The target is a bacterial YgiT-type zinc finger domain-containing protein.

Target sequence: MKPFEKCPVCNGELVNKKVEKLLRNGGNTVSMIVTAEVCLHCGERLYAEDVVESFEEIRSKLRKNEFTHFKILGQSFTVEANWPNKAIQPTS

Starting minibinder sequence: MKKIFKKILKKLKKLLKKTEFKVELVDADKYYGKFRRKNGEDGFPALIALRIFILENGGFFYYLYASDNATLEDIKELKRILKKVKV

In silico complex, binder last:
């Protein structure tokens, strides 16, 4: 399907593009590739309704600590509290 | 066909006045409408956009698109309002 003619935020050009979407809850993150309409000027993303429904399903699973149909991708870290630059702190 | 689309938009704008949805028509000569909902955060309000298609019998259907800031509840509210639109 063709993109909307104008970005609703900035009136920029929208294109269909594969993007990475991350959904995080607590210490768990789910990564996925989705197609969205992406504004080339401001980066606003528009997702089709069935994609949004999948995001909400994944969010629900994350809230329940239910990881069926997820594949382990890798580890995530935060910095230690003793990081030398004090402007950089561990996430809570 | 254009008359039916304009009727749909007028009814939709009227129903949306009671809500926090703001209506902005992106392309009046095509079958598109776009809707914004402010969430009270930073300046990137939730956005829901519709592609509206007029059927031969005068009915319509739509595809719905949503930005990152839109919730499923925003979508459900808009869909309930869309069900009230008859031509």
């Amino acid at each position: 399907m063709k993109p909307f003619e104008k970005c609703p935020v900035c009136n920029g050009e929208l294109v269909n593009k594969k993007v990475e979407k991350l959904l995080r809850n607590g210490g768990n993150t789910v990564s996925m590739i989705v197609t969205a309409e992406v504004c080339l000027h401001c980066g606003e993303r528009l997702y089709a309704e069935d994609v949004v429904e999948s995001f909400e399903e994944i969010r629900s699973k994350l809230r329940k600590n239910e990881f069926t149909h997820f594949k382990i991708l890798g580890q995530s870290f935060t910095v230690e509290a003793n990081w030398p630059n004090k402007a950089i702190q561990p996430t809570s | 066909m254009k008359k039916i689309f304009k009727k749909i938009l007028k009814k939709l704008k009227k129903l949306l006045k009671k809500t926090e949805f703001k209506v902005e028509l992106v392309d009046a000569d095509k079958y598109y409408g776009k809707f914004r909902r402010k969430n009270g955060e930073d300046g990137f309000p939730a956005l829901i956009a519709l592609r509206i298609f007029i059927l031969e019998n005068g009915g319509f259907f739509y595809y719905l698109y949503a930005s990152d800031n839109a919730t499923l509840e925003d979508i459900k509210e808009l869909k309930r309002i869309l069900k009230k639109v008859k031509v």

All complexes here were modeled and all binding outcomes predicted from them; nothing was measured.

Round 1 applied Y63V/Y65I/A66W to the starting design, the first template, and was predicted to impair binding. On the binder's fourth strand, Y63 had rested against target M1, Y65 had covered target F4, Y47 and A48, and A66 had shared a backbone hydrogen bond with target Y47. The variant could not be placed reliably. Removing two aromatic rings while adding bulk at the backbone pairing may have spoiled the fit.

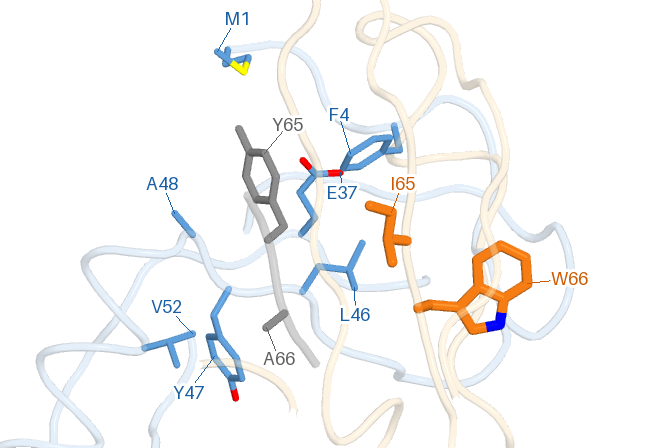
Y65I and A66W overlaid on the earlier pose near target F4, Y47 and A48, with old side chains in gray, new ones in orange and target residues in blue. In every panel, a dashed line is a polar contact in that particular model; some don't hold up in repeat predictions, and the text doesn't count them.

In round 2, A49S/R51P came out behind in the prediction. Both third-strand residues had touched target F4, and R51 had also met target M1, the K2 backbone and, through a salt bridge, E37. No dependable complex emerged. Proline lacks arginine's reach and tends to disrupt strands, making it a plausible cause, though the serine may have contributed.

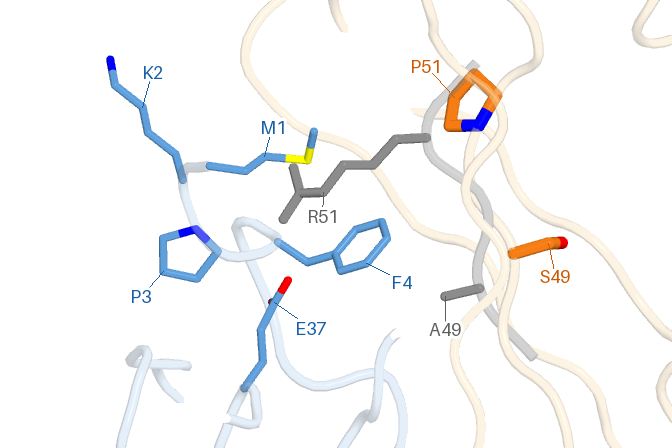
R51P and A49S overlaid on the earlier pose, beside target M1, K2, F4 and E37.

Round 3, F44A/L47K/L64F, was disfavored by the calculation. Binder F44 had only grazed target E44, whereas L47 had lain against target P8 and L46, and L64 had paired its backbone with that of target E49. The new arrangement was uncertain, but a charged lysine seemed a poor match for the nonpolar proline and leucine opposite it.

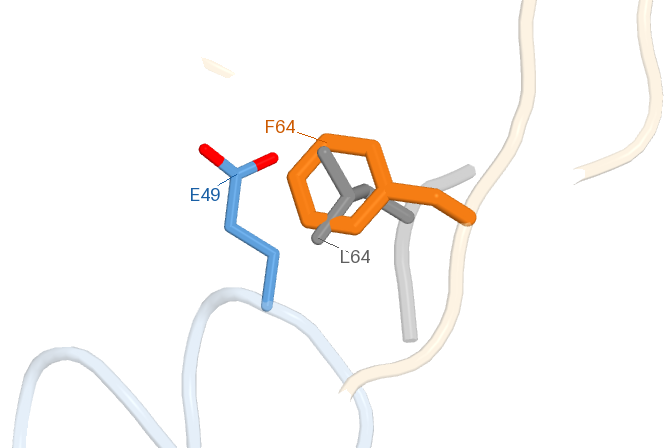
The binder's L64F substitution beside target E49.

K34Y/L64R/A66V, in round 4, was expected to hurt. Binder K34 had leaned on target P8 and hydrogen-bonded to its backbone, while L64 and A66 had made backbone bonds to target E49 and Y47. Bonds between backbones need no particular side chain, so crowding or loss of the lysine's bond offered possible explanations. There was no trustworthy pose to check them against.

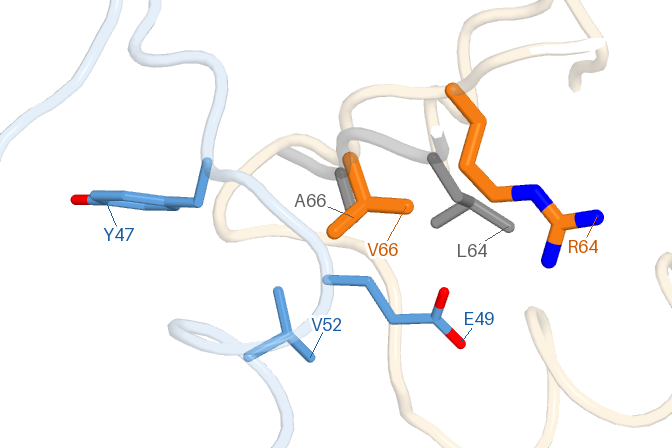
A66V and L64R with target Y47, E49 and V52.

The calculation disfavored A49S/F53Y/K76Q in round 5. Of these binder residues, only A49 had held a steady contact, with target F4, and the variant's placement was unresolved. Both rounds containing A49S had now lost, hinting that a hydroxyl was unwelcome beside that ring, although neither tested it alone.

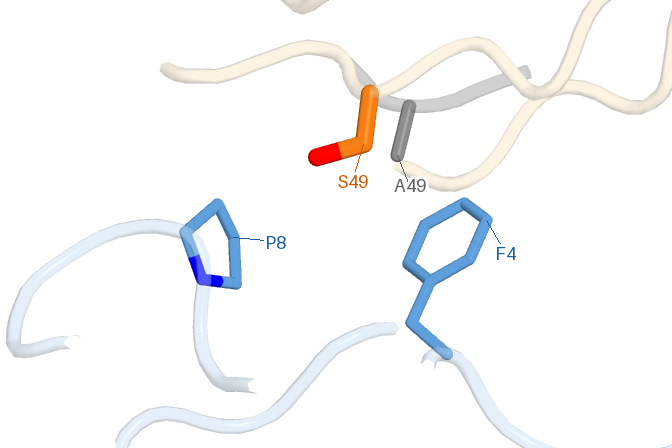
A49S next to target F4 and P8.

Round 6 introduced E24F/L64G, which was predicted to impair binding. Binder E24, on the first strand, had no lasting partner on the target, while L64 had supplied the backbone bond to target E49. The model gave no reliable pose. Glycine's flexibility may have loosened the strand that presented this bond.

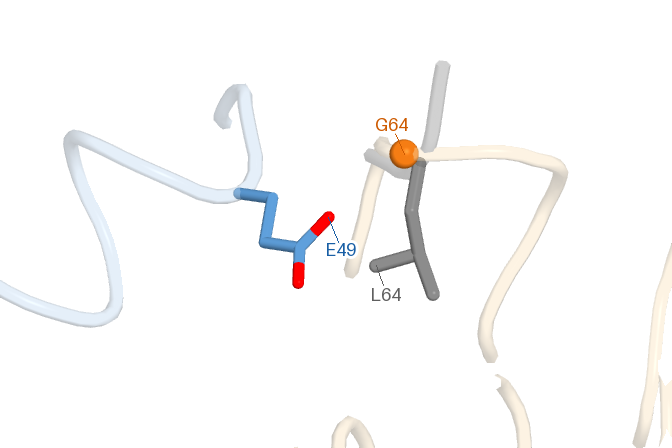
L64G on the binder, shown with target E49.

In round 7, Y65L/K79H was predicted to improve binding and became the template. Binder L65 kept the contacts with target F4 and Y47, gave up A48 and reached E37 and L46. On the second helix, H79 stayed against target E49, with a hydrogen bond replacing the salt bridge. Elsewhere, binder A49, Y63 and L72 picked up target P8, P3 and E53, respectively, and binder D27 no longer sat near the like charge of target E5. Binder L47 lost target L46, and R51 lost target M1. The gain may have reflected this broader resettling, and neither substitution could be credited alone.

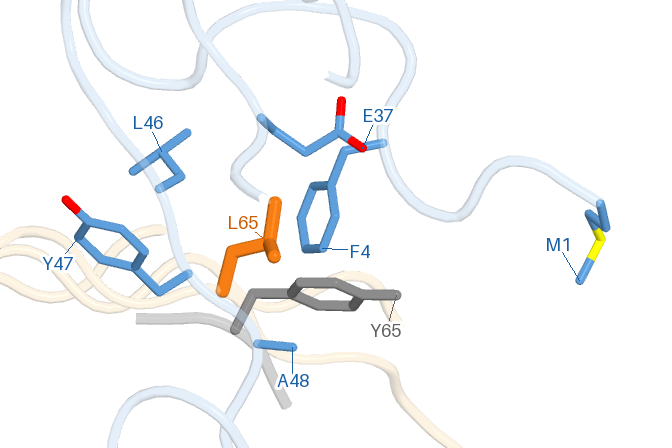
Y65L among target F4, E37, L46, Y47 and A48.

Round 8 tried A49T/R51L and came out far behind. Binder A49 had sat against target F4 and P8, while R51 had lain along F4 and hydrogen-bonded to the backbone of target K2 and P3. The variant found no convincing placement. Leucine cannot make those side-chain bonds, and the branched threonine may have been too large or polar for the alanine's space.

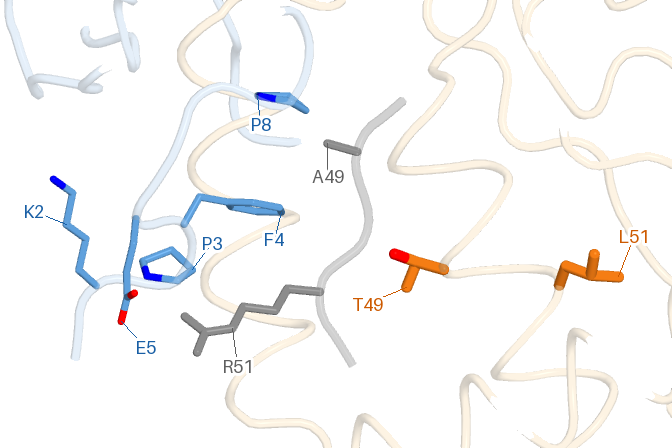
R51L and A49T superimposed on the earlier pose, with target K2, P3, F4 and P8.

L72A/I75R, in round 9, was strongly disfavored. On the binder's second helix, L72 had touched target E53 and E56, and I75 had touched target E49 and V52. Although the new complex was too uncertain to interpret, shortening one side chain and charging the other probably removed useful nonpolar packing against the target helix, acidic as that helix is.

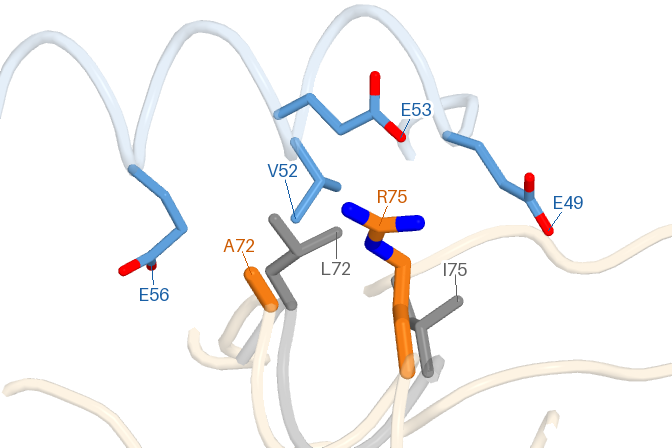
I75R and L72A with target E49, V52, E53 and E56.

Round 10 combined D42E/L65Y and was expected to hurt. Binder D42, in a loop, had made no steady contact, and L65 had nestled among target F4, E37, L46 and Y47. Restoring the starting tyrosine alongside the loop change yielded no reliable pose, so the contacts did not explain the loss.

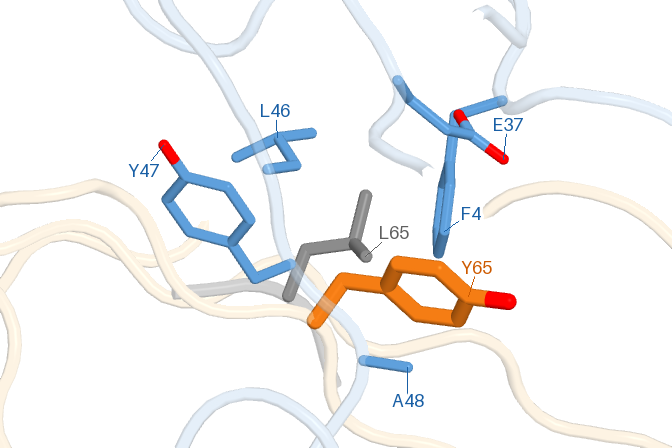
L65Y beside target F4, E37, L46, Y47 and A48.

In round 11, R37K/E41Q/E73K came out ahead, and all three substitutions entered the template. Binder loop residue Q41 now rested on target R59, where E41 had lacked a steady contact. Positions 37 and 73 had no lasting partner before or after. The new contact may have helped, as may a more positive net charge facing the target's many glutamates, but the effects were not separated.

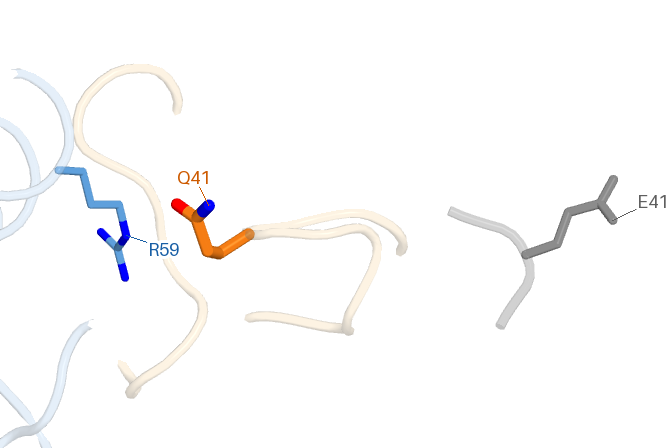
E41Q near target R59, with the old binder overlaid on the new pose.

Round 12, Q41K/L65Y/I75M, was predicted to impair binding. Binder K41 placed a positive charge close to target R59, a likely source of repulsion. Y65 touched target F4, Y47 and A48 but missed E37 and L46, which leucine had reached, while M75 kept isoleucine's partners, target E49 and V52. Among other shifts, binder A49 lost target P8 and Y63 moved from target P3 to M1, so altered packing may have shared the blame.

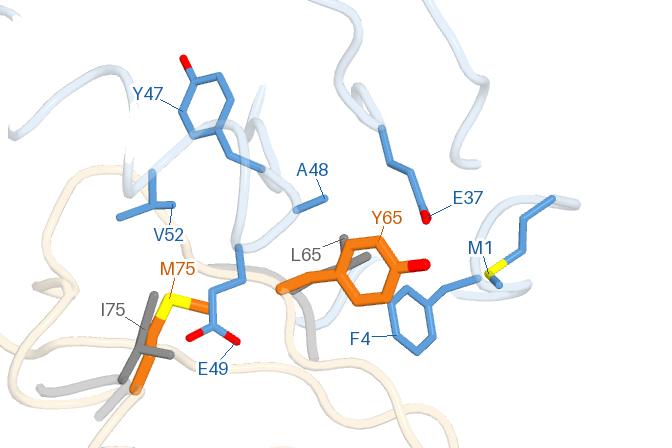
L65Y and I75M with target F4, Y47, A48, E49 and V52.

Y63K/D68Y fell far behind the template in the round 13 prediction. Binder Y63 had lain against target P3, and loop residue D68 had formed a salt bridge with target K21 while touching and hydrogen-bonding to target Y47. No credible pose resulted. Tyrosine could not have kept the salt bridge, and losing the ring at position 63 may have added to the cost.

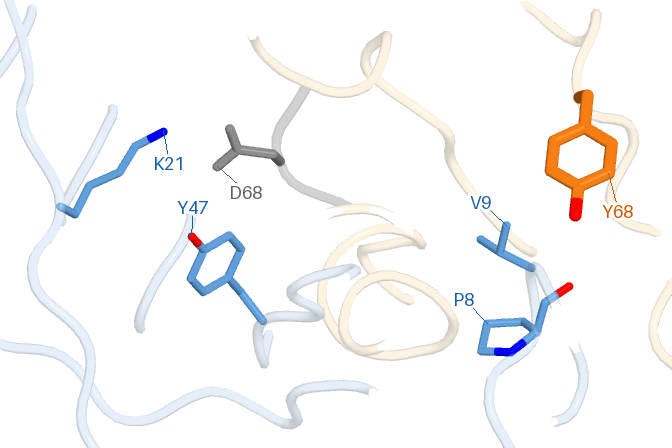
D68Y overlaid on the earlier pose, with target K21 and Y47.

Round 14 brought A66W/T71F, which was expected to hurt considerably. Binder A66 had paired with the backbone of target Y47, and T71, in a loop, had only brushed target V52. The variant's position was ill defined. Large aromatic side chains here may have held the backbones apart, in keeping with the other losses that involved enlarging A66.

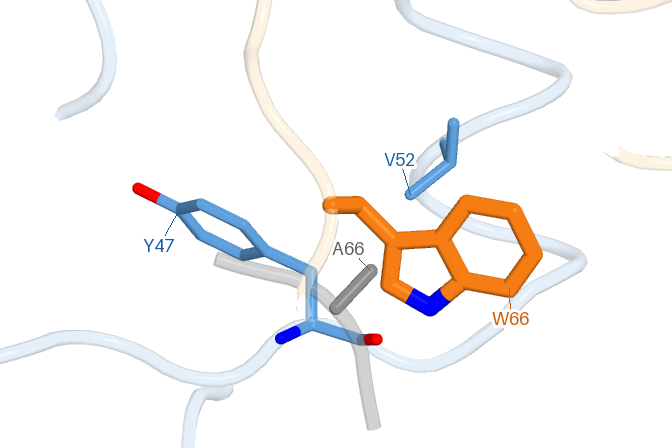
A66W alongside target Y47 and V52.

The calculation favored G33A/L47M in round 15, and the pair was carried forward. Binder M47 touched target P8 just as leucine had, and position 33 made no steady contact in either form. The additions lay elsewhere, with binder V26 meeting target P8 and Y63 meeting target F4. Alanine may have steadied the second strand, or the flexible methionine may have let the sheet settle closer.

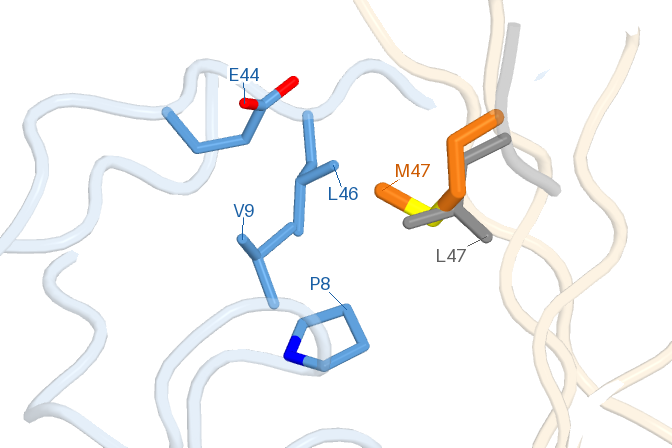
L47M with target P8, V9, E44 and L46.

In round 16, L65F/A66L/L72V was predicted to impair binding severely. Binder L65 had fitted among target F4, E37, L46 and Y47, A66 had bonded to the Y47 backbone, and L72 had reached target E53 and E56. The model could not place the variant with any certainty. Bulk at position 66 was again a suspect, though the new ring and the shorter valine could also have mattered.

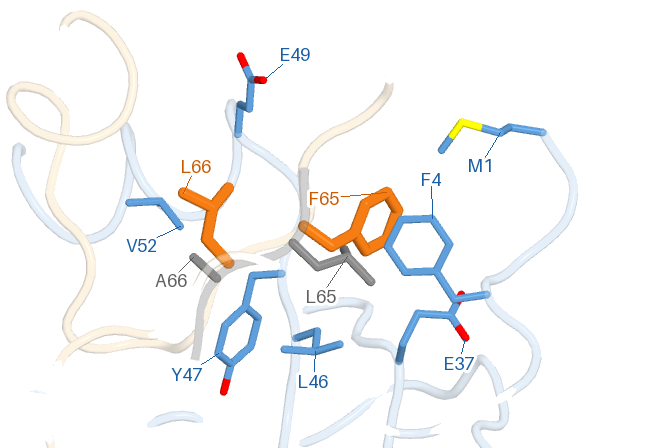
L65F and A66L near target F4, E37, L46, Y47 and V52.

Round 17 tested K30E/R36S/L65Y, which was expected to help and became the template. Binder Y65 retained target F4, E37, L46 and Y47 and added P3 and A48. The loop salt bridge from binder K30 to target E5 disappeared, leaving E30 just skimming target K6, and binder A49 lost target P8. Position 36 had no steady contact either way. Tyrosine's broader reach may have contributed, but L65Y had also been part of two losing rounds, so its value apparently depended on the surrounding sequence, or its companions decided the outcomes.

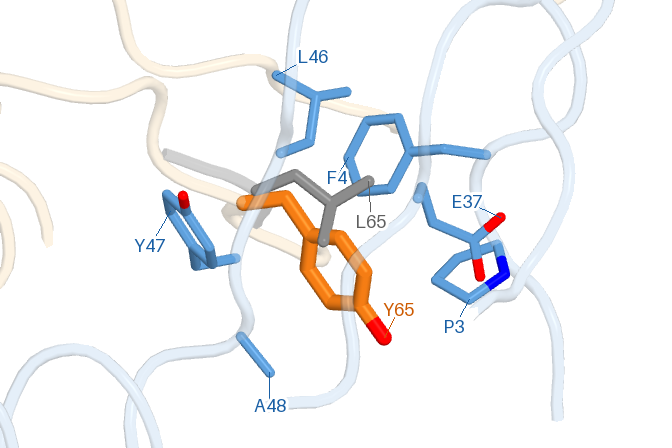
L65Y among target P3, F4, E37, L46, Y47 and A48.

M47L/R51G/H79N, in round 18, was disfavored. Binder M47 had by then spread across target P8, V9 and E44, whereas leucine reached only P8. G51 lost arginine's bond to the target P3 backbone and scarcely met F4, while N79 preserved the hydrogen bond to target E49. Binder Y63 gained a bond to the P3 backbone, but Q41 left target R59. Thinner packing along the third strand was a likely explanation.

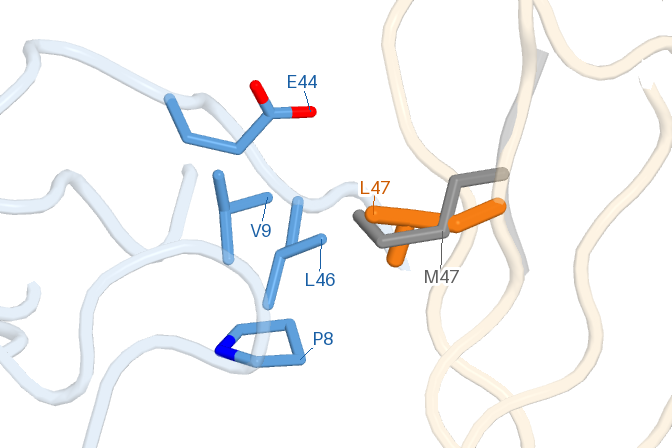
M47L beside target P8, V9, E44 and L46.

Round 19 made Y63F/D68V/K76R and came out behind in the prediction. Binder F63 kept tyrosine's contacts with target M1, P3 and F4, and R76 extended lysine's salt bridging from target E49 to E53 as well. V68, however, lost target K21 and Y47 and only grazed R45. Binder F53 and F61 gained target M1, while Q41 lost target R59. Removing the aspartate's polar bonds probably outweighed the gains, consistent with round 13.

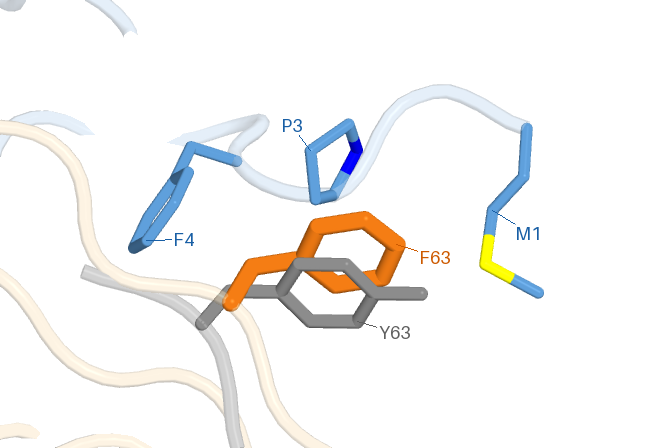
Y63F with target M1, P3 and F4.

The best design was the round 17 template, predicted to bind far better than the start and modeled with a confident interface. It carried K30E/G33A/R36S/R37K/E41Q/L47M/E73K/K79H, with position 65 back at its original tyrosine.

Final sequence: MKKIFKKILKKLKKLLKKTEFKVELVDADEYYAKFSKKNGQDGFPAMIALRIFILENGGFFYYLYASDNATLKDIKELHRILKKVKV

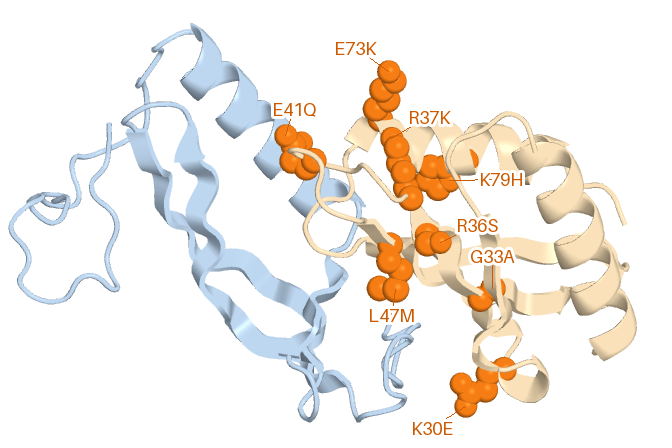
The whole final complex, with the target in pale blue, the binder in pale orange and side chains that differ from the start as orange spheres.

Overall, the predictions favored a binder sheet that covered target P3, F4, P8 and L46 with aromatic and other nonpolar side chains: V26, Y32, M47, a small A49, Y63, and tyrosine or leucine at 65, depending on context. Around this patch, binder K34 and R51 donated hydrogen bonds to the target backbone, a small A66 paired with target Y47, and an acidic D68 engaged target K21 and Y47. Against the target helix, the favored designs offered nonpolar L72 and I75, polar partners for target E49 at positions 76 and 79, and a neutral Q41 beside target R59.

Because substitutions always came in groups, each preference remained an inference. The calculation disfavored every variant that enlarged binder A66, put a hydroxyl at 49, replaced R51, Y63, L64 or D68, shortened L72, or placed a positive charge at 41, 47 or 75.